The target is a bacterial glutathione peroxidase.

Target sequence: MSIYEIIVQKQDGTDQSMSDFQGQVLLVVNTAPGCGLAPQYKELQELYDIYKDKGFVVLDFPCNQFLNQAPGSDEEINQTCSLTYGTSFPRFAKIEVNGAGASPLYRYLKKEKSTLLGGRIEWNFTKFLVDRQGRVVKRYLPTTSPLKLKEDIELYLEK

Starting binder: QEEFELDEDEIEMIKFFAKQMNKENAIEQMKQWMEEVEEDDDDDDDDEEIFKFFLKELDEGDPLEAFMKFLKLIAKLEKKKKKQ

Every structure and binding outcome here comes from computation, not from measurement.

## Variant 1: Q32N and E78Q

Is the effect of the binder mutations Q32N and E78Q on predicted affinity positive, negative or null?

Result: Null, so the starting binder remains the working design. The shorter N32 keeps a hydrogen bond to the backbone of target Q65 but loses target N98. The uncharged Q78 still touches target G118, giving up target L117 and a salt bridge to target R120. These lost contacts seem to contribute little.

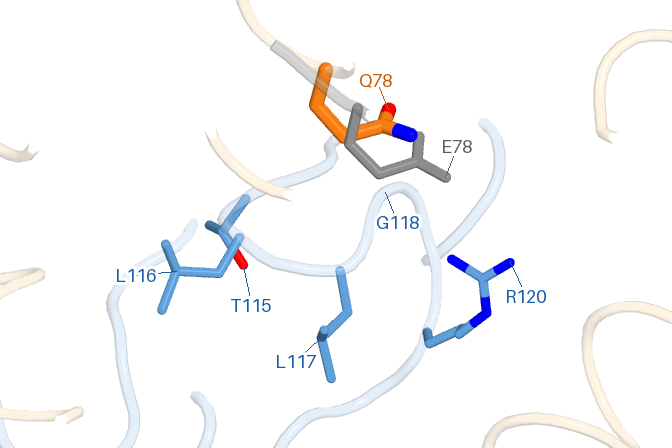
E78Q beside target L117, G118 and R120, with the old side chain gray, the new one orange and target residues blue. Each close-up shows one of several predicted models, with close polar atoms joined by dashes; the description keeps to bonds found in a majority of the models.

## Variant 2: W33A

Suppose you could order the W33A variant. Should you expect better or worse binding?

Result: Worse; predicted binding drops. W33, in the binder's second helix, lies against target L117 and R120 and hydrogen-bonds to the backbone of target I121. With alanine, the binder cannot be placed reliably, so its contacts are unknown. A methyl group probably cannot fill the space the indole leaves.

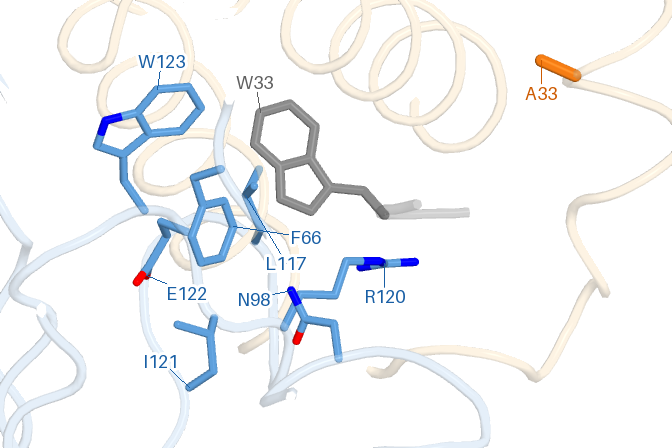
W33A near target L117, R120 and I121, with the variant overlaid on the earlier pose.

## Variant 3: D9E and N25E

If D9E and N25E were the only differences, would predicted binding stay the same?

Result: No, it would increase, and this becomes the working design. In the first helix, position 9 grazes target L141 and T143, and the longer glutamate also brushes target T144. Position 25 rests against target L67 before and after. Such small differences do not explain the gain, and neither mutation can take sole credit.

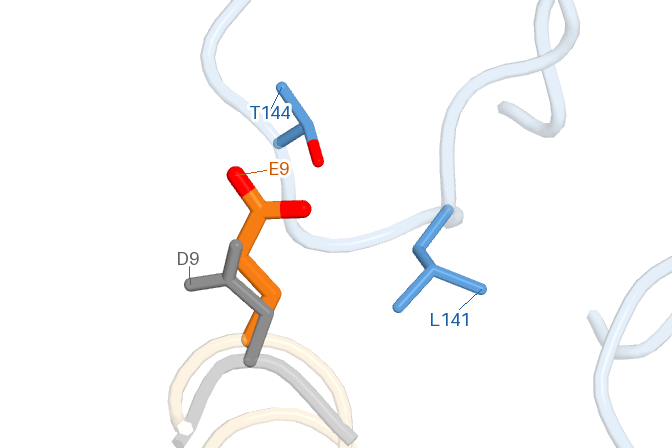
D9E near target L141 and T144.

## Variant 4: W33F and D40E

Will W33F and D40E let the binder engage the target more strongly?

Result: No, less strongly, by prediction. Again no trustworthy pose emerges. Binder D40 is a loop residue without lasting target contact, so suspicion falls on W33F. Together with W33A, this suggests that the site at target L117 and R120 needs tryptophan's large ring.

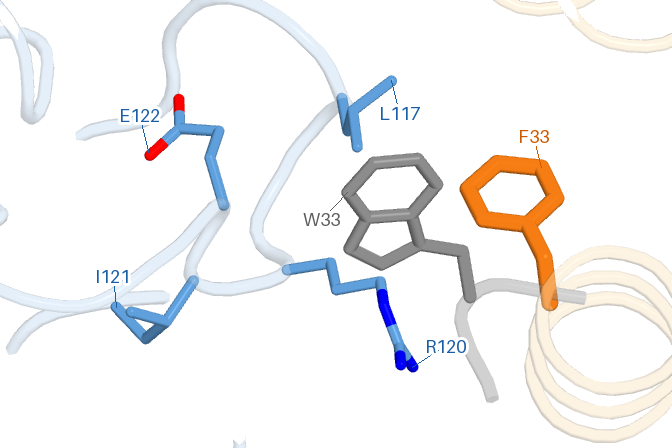
W33F near target L117, R120, I121 and E122.

## Variant 5: F17I and F54I

What do F17I and F54I do to predicted affinity?

Result: They raise it, and both are carried forward. In the first helix, I17 meets target E122 and W123 just as F17 did, while position 54 in the third helix stays off the interface. Binder I14 gains target L116 and M21 gains target L67, while Q20 gains target W123 and F16 loses it. The smaller side chain at 17 may let its neighbors settle, though F54I could also contribute.

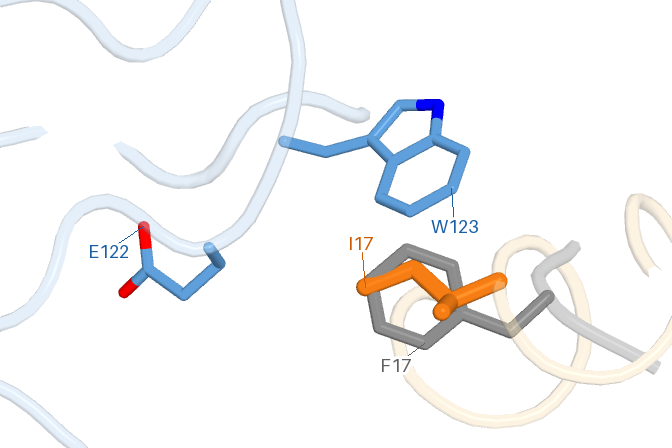
F17I against target E122 and W123.

## Variant 6: Q29Y

If you ordered Q29Y, would you expect a better or worse binder?

Result: Better; predicted binding improves greatly, giving a new working design. Q29, in the second helix, touches target W123. Tyrosine keeps that contact and adds a hydrogen bond to the backbone of target E122. An aromatic ring with a polar tip plausibly serves both partners at once. Elsewhere, binder F4 settles against target L116 and L117, as E10 and I14 leave target L116.

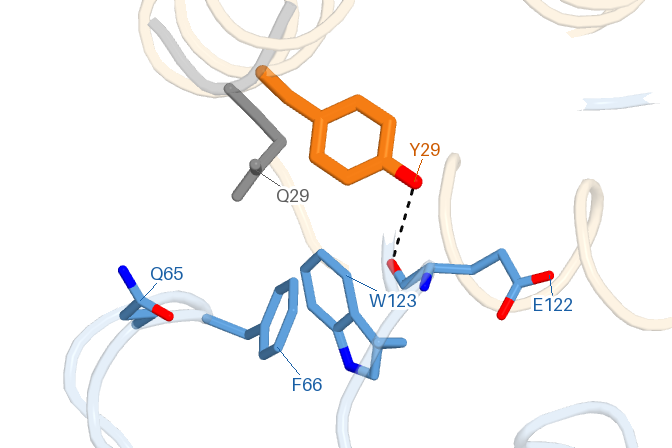
Q29Y beside target F66, E122 and W123.

## Variant 7: F16L and E25K

Would predicted binding hold steady with F16L and E25K?

Result: No, it would fall sharply. F16, in the first helix, spans target L37 and T143; leucine touches target G36 and L37 instead. K25 keeps target L67 despite the reversed charge. The binder shifts, with D7 and E9 forming salt bridges to target K148 while F4 leaves target L116 and L117. The new ion pairs apparently cannot replace the lost packing, but either mutation could be responsible.

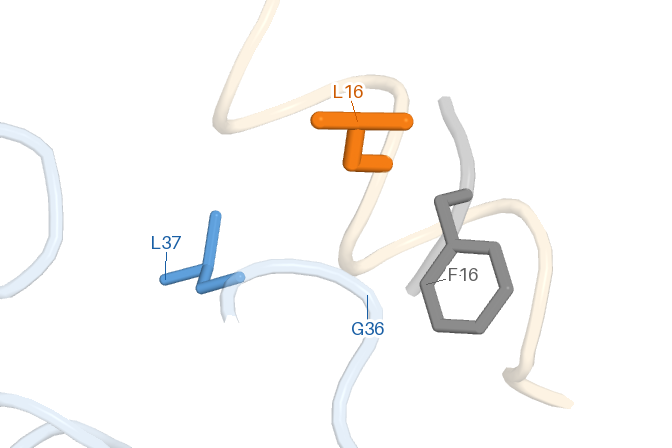
F16L near target G36 and L37, with the old binder overlaid on the new pose.

## Variant 8: D47S and G61S

Do D47S and G61S tighten the binder's hold?

Result: No, the predicted hold weakens. Neither position 47, in the third helix, nor position 61, in a loop, makes lasting contact with the target before or after. The contacts leave this loss unexplained.

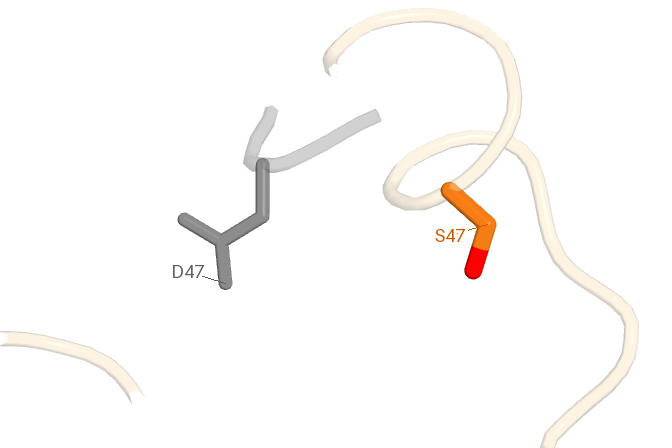
D47S, with the old binder overlaid on the new pose and no target residue near enough to show.

## Variant 9: M21A

Is the predicted effect of M21A positive, negative or null?

Result: Strongly negative. From the loop after the first helix, M21 reaches target L67 and W123, whereas alanine only grazes L67. A long, flexible nonpolar side chain seems necessary to span this patch. Binder F4 also loses target L116 and L117, and new contacts from E10, M13 and I14 to target L116 do not compensate.

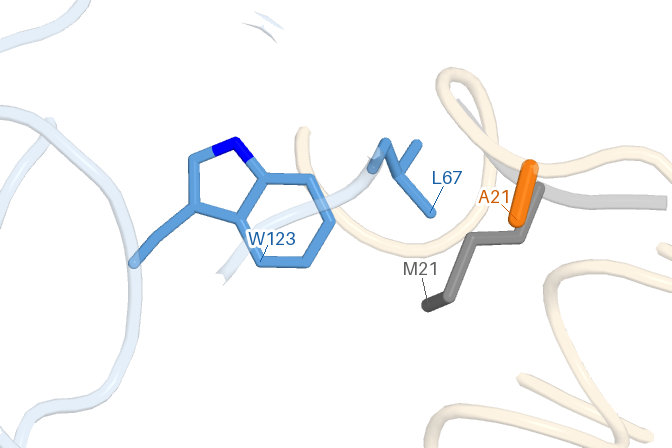
M21A near target L67 and W123.

## Variant 10: M21A and E78Y

Would a binder ordered with both M21A and E78Y bind better or worse than the working design?

Result: Much worse, by prediction. A21 again loses target W123 and only brushes target L67. In the fourth helix, Y78 keeps target G118 and trades target L117 for T115. M21A alone suffices for a large loss, and tyrosine does not rescue it.

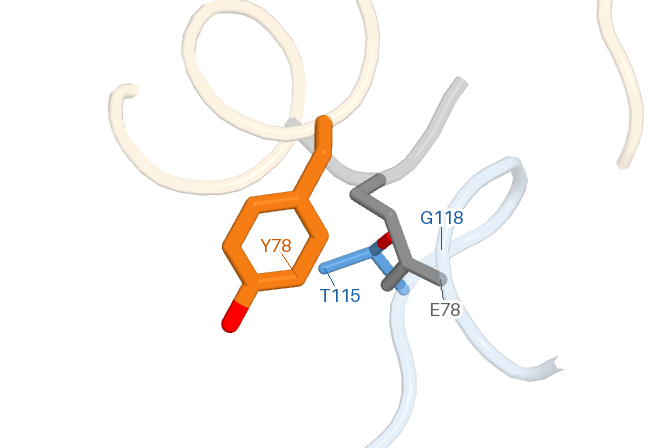
E78Y near target T115 and G118, with the old binder overlaid on the new pose.

## Variant 11: Q20E and Q32E

With Q20E and Q32E as the only differences, would predicted binding stay the same?

Result: Yes, roughly, so neither is kept. Q20, in the first helix, rests on target W123, while E20 only skims it and target G36, L67 and Q69. Position 32 turns its hydrogen bond with target R120 into a salt bridge. The two effects might cancel, or both might be small.

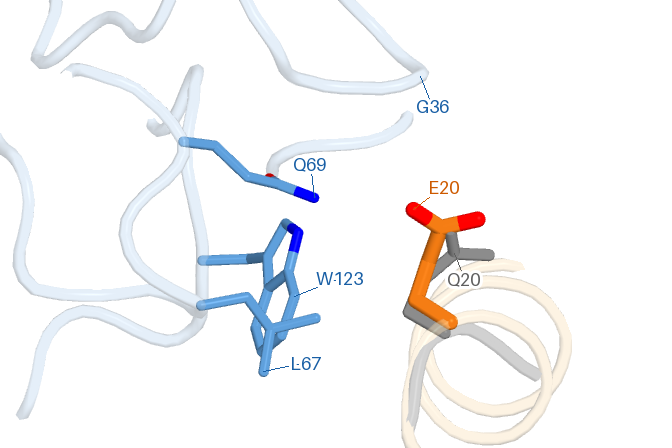
Q20E among target G36, L67, Q69 and W123.

## Variant 12: Q20E

Will Q20E alone make the binder engage more strongly?

Result: No, about as strongly in the prediction. E20 again trades firm contact with target W123 for glancing ones, and binder M13 loses target L141. With little loss here to cancel, the previous variant's salt bridge probably added little.

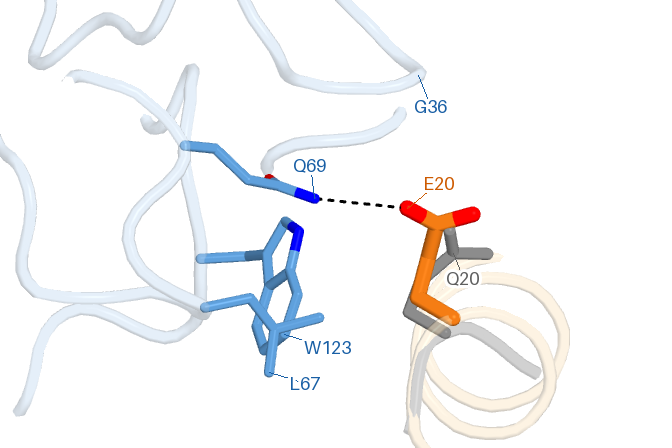
Q20E on its own, near target G36, L67, Q69 and W123.

## Variant 13: E36D and D44S

Which way do E36D and D44S move predicted affinity, if at all?

Result: Far down. E36, in the second helix, lies along target R120, forms a salt bridge with it and hydrogen-bonds to the backbone of target G99. The shorter aspartate keeps only the salt bridge, and binder F4 leaves target L116 and L117. Since loop position 44 has no lasting target contact, lost reach at 36 is the likelier cause.

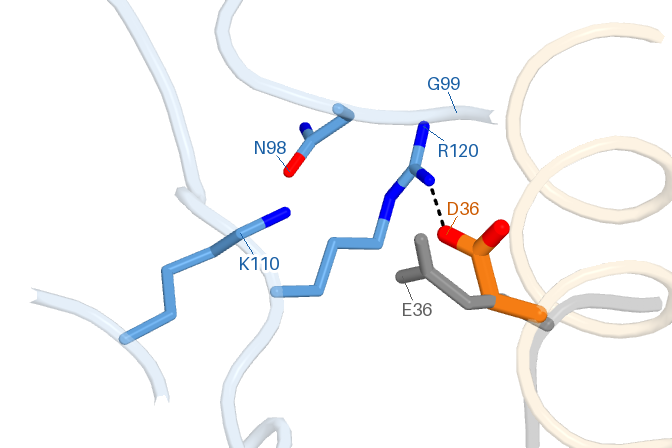
E36D near target G99, K110 and R120.

## Variant 14: M13Y and E36L

Should you expect better or worse binding if you order M13Y with E36L?

Result: Far worse; predicted binding drops steeply. In the first helix, Y13 keeps methionine's contacts with target E122 and P142, loses target L141 and adds a hydrogen bond to the target's E122 backbone. L36 still touches target R120 but forms neither the salt bridge nor the bond to target G99. As with E36D, this suggests that glutamate needs both its length and its carboxylate, although M13Y may share the blame.

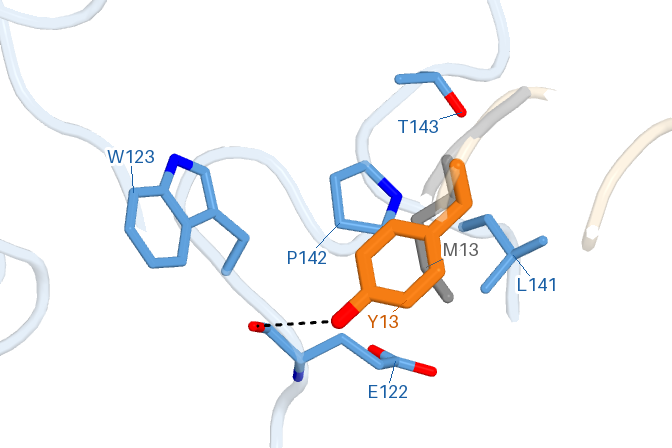
M13Y beside target E122, L141 and P142.

## Variant 15: E78Y

If E78Y were the only difference, would predicted binding change?

Result: Hardly, and the working design stands. Y78 keeps target L117 and G118, adding contact with target L116 and a hydrogen bond to target S114. These additions bring no clear benefit, and since glutamine was also tolerated in variant 1, this position appears permissive.

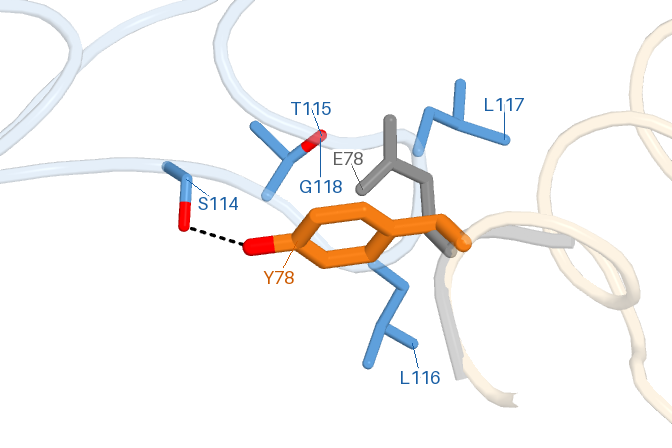
E78Y along the target loop from S114 to G118.

## Variant 16: Q32E and I50E

Will Q32E and I50E strengthen the interaction?

Result: No, predicted binding is about as strong as before. E32 again replaces a hydrogen bond to target R120 with a salt bridge, while position 50 in the third helix stays off the interface. Binder F4 loses target L117. Perhaps a second carboxylate adds little because binder E36 already pairs with that arginine.

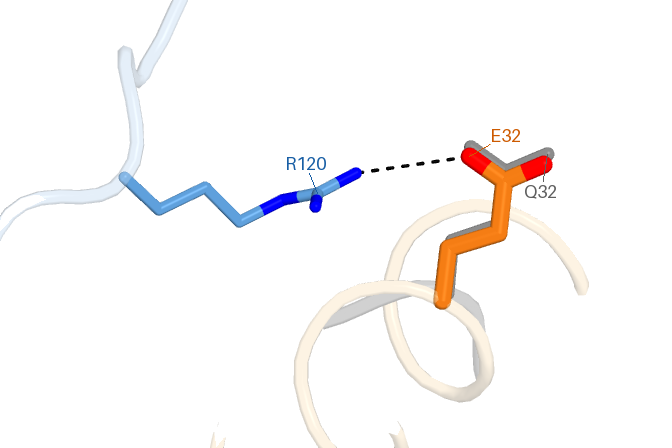
Q32E beside target R120.

## Variant 17: F16R and Y29F

Is the predicted effect of F16R and Y29F positive, negative or null?

Result: Strongly negative. R16 abandons target L37 and T143 for G36. F29 keeps target W123 and touches target F66 but, lacking a hydroxyl, loses the bond to the target's E122 backbone. The binder shifts much as in variant 7, with D7 pairing with target K148 and F4 leaving target L116 and L117; binder E9 also nears the like-charged target E43. Both shifted variants replace F16, hinting that its ring holds the pose, though Y29F may also contribute.

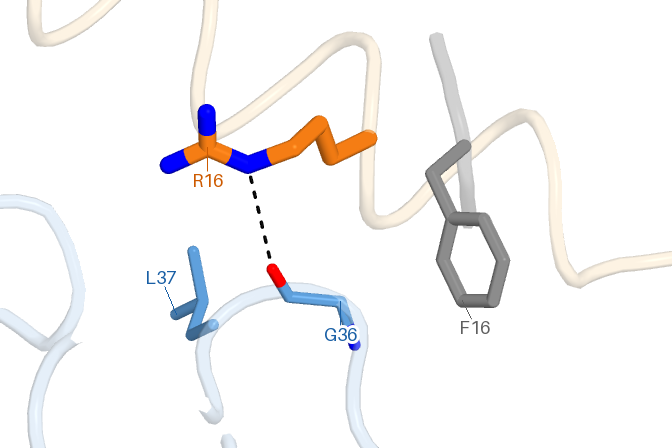
F16R near target G36 and L37, with the old binder overlaid on the new pose.

## What the target wants

The best design is variant 6, carrying D9E, F17I, N25E, Q29Y and F54I. It is predicted to bind far better than the starting binder, with a confidently modelled interface.

Final binder: QEEFELDEEEIEMIKFIAKQMNKEEAIEYMKQWMEEVEEDDDDDDDDEEIFKFILKELDEGDPLEAFMKFLKLIAKLEKKKKKQ

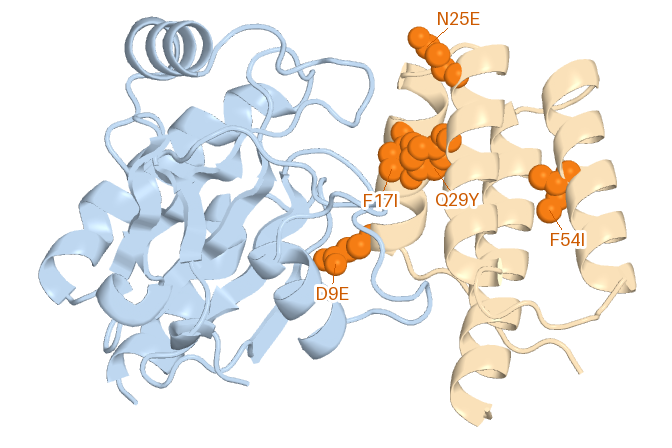
The final complex, with the target pale blue, the binder pale orange and side chains that differ from the start as orange spheres.

The predictions favor surrounding target W123 with nonpolar and aromatic groups: isoleucine at binder position 17, a long methionine at 21 that also reaches target L67, and tyrosine at 29 that also bonds to the target's E122 backbone. Around target R120, they favor tryptophan at 33 and a glutamate at 36 long enough to reach target G99. Binder F4, L71 and I74 supply nonpolar cover for the target's L116 and L117 loop. Binder F16 and M13 also look worth keeping, although each was replaced only alongside another mutation.

Binder positions 20, 32 and 78 tolerate the substitutions tried, but extra bonds there bring no predicted gain. The predictions argue against shrinking binder M21 or W33, shortening or neutralizing E36, trading nonpolar packing for peripheral salt bridges, and assuming that residues away from the interface can be changed freely.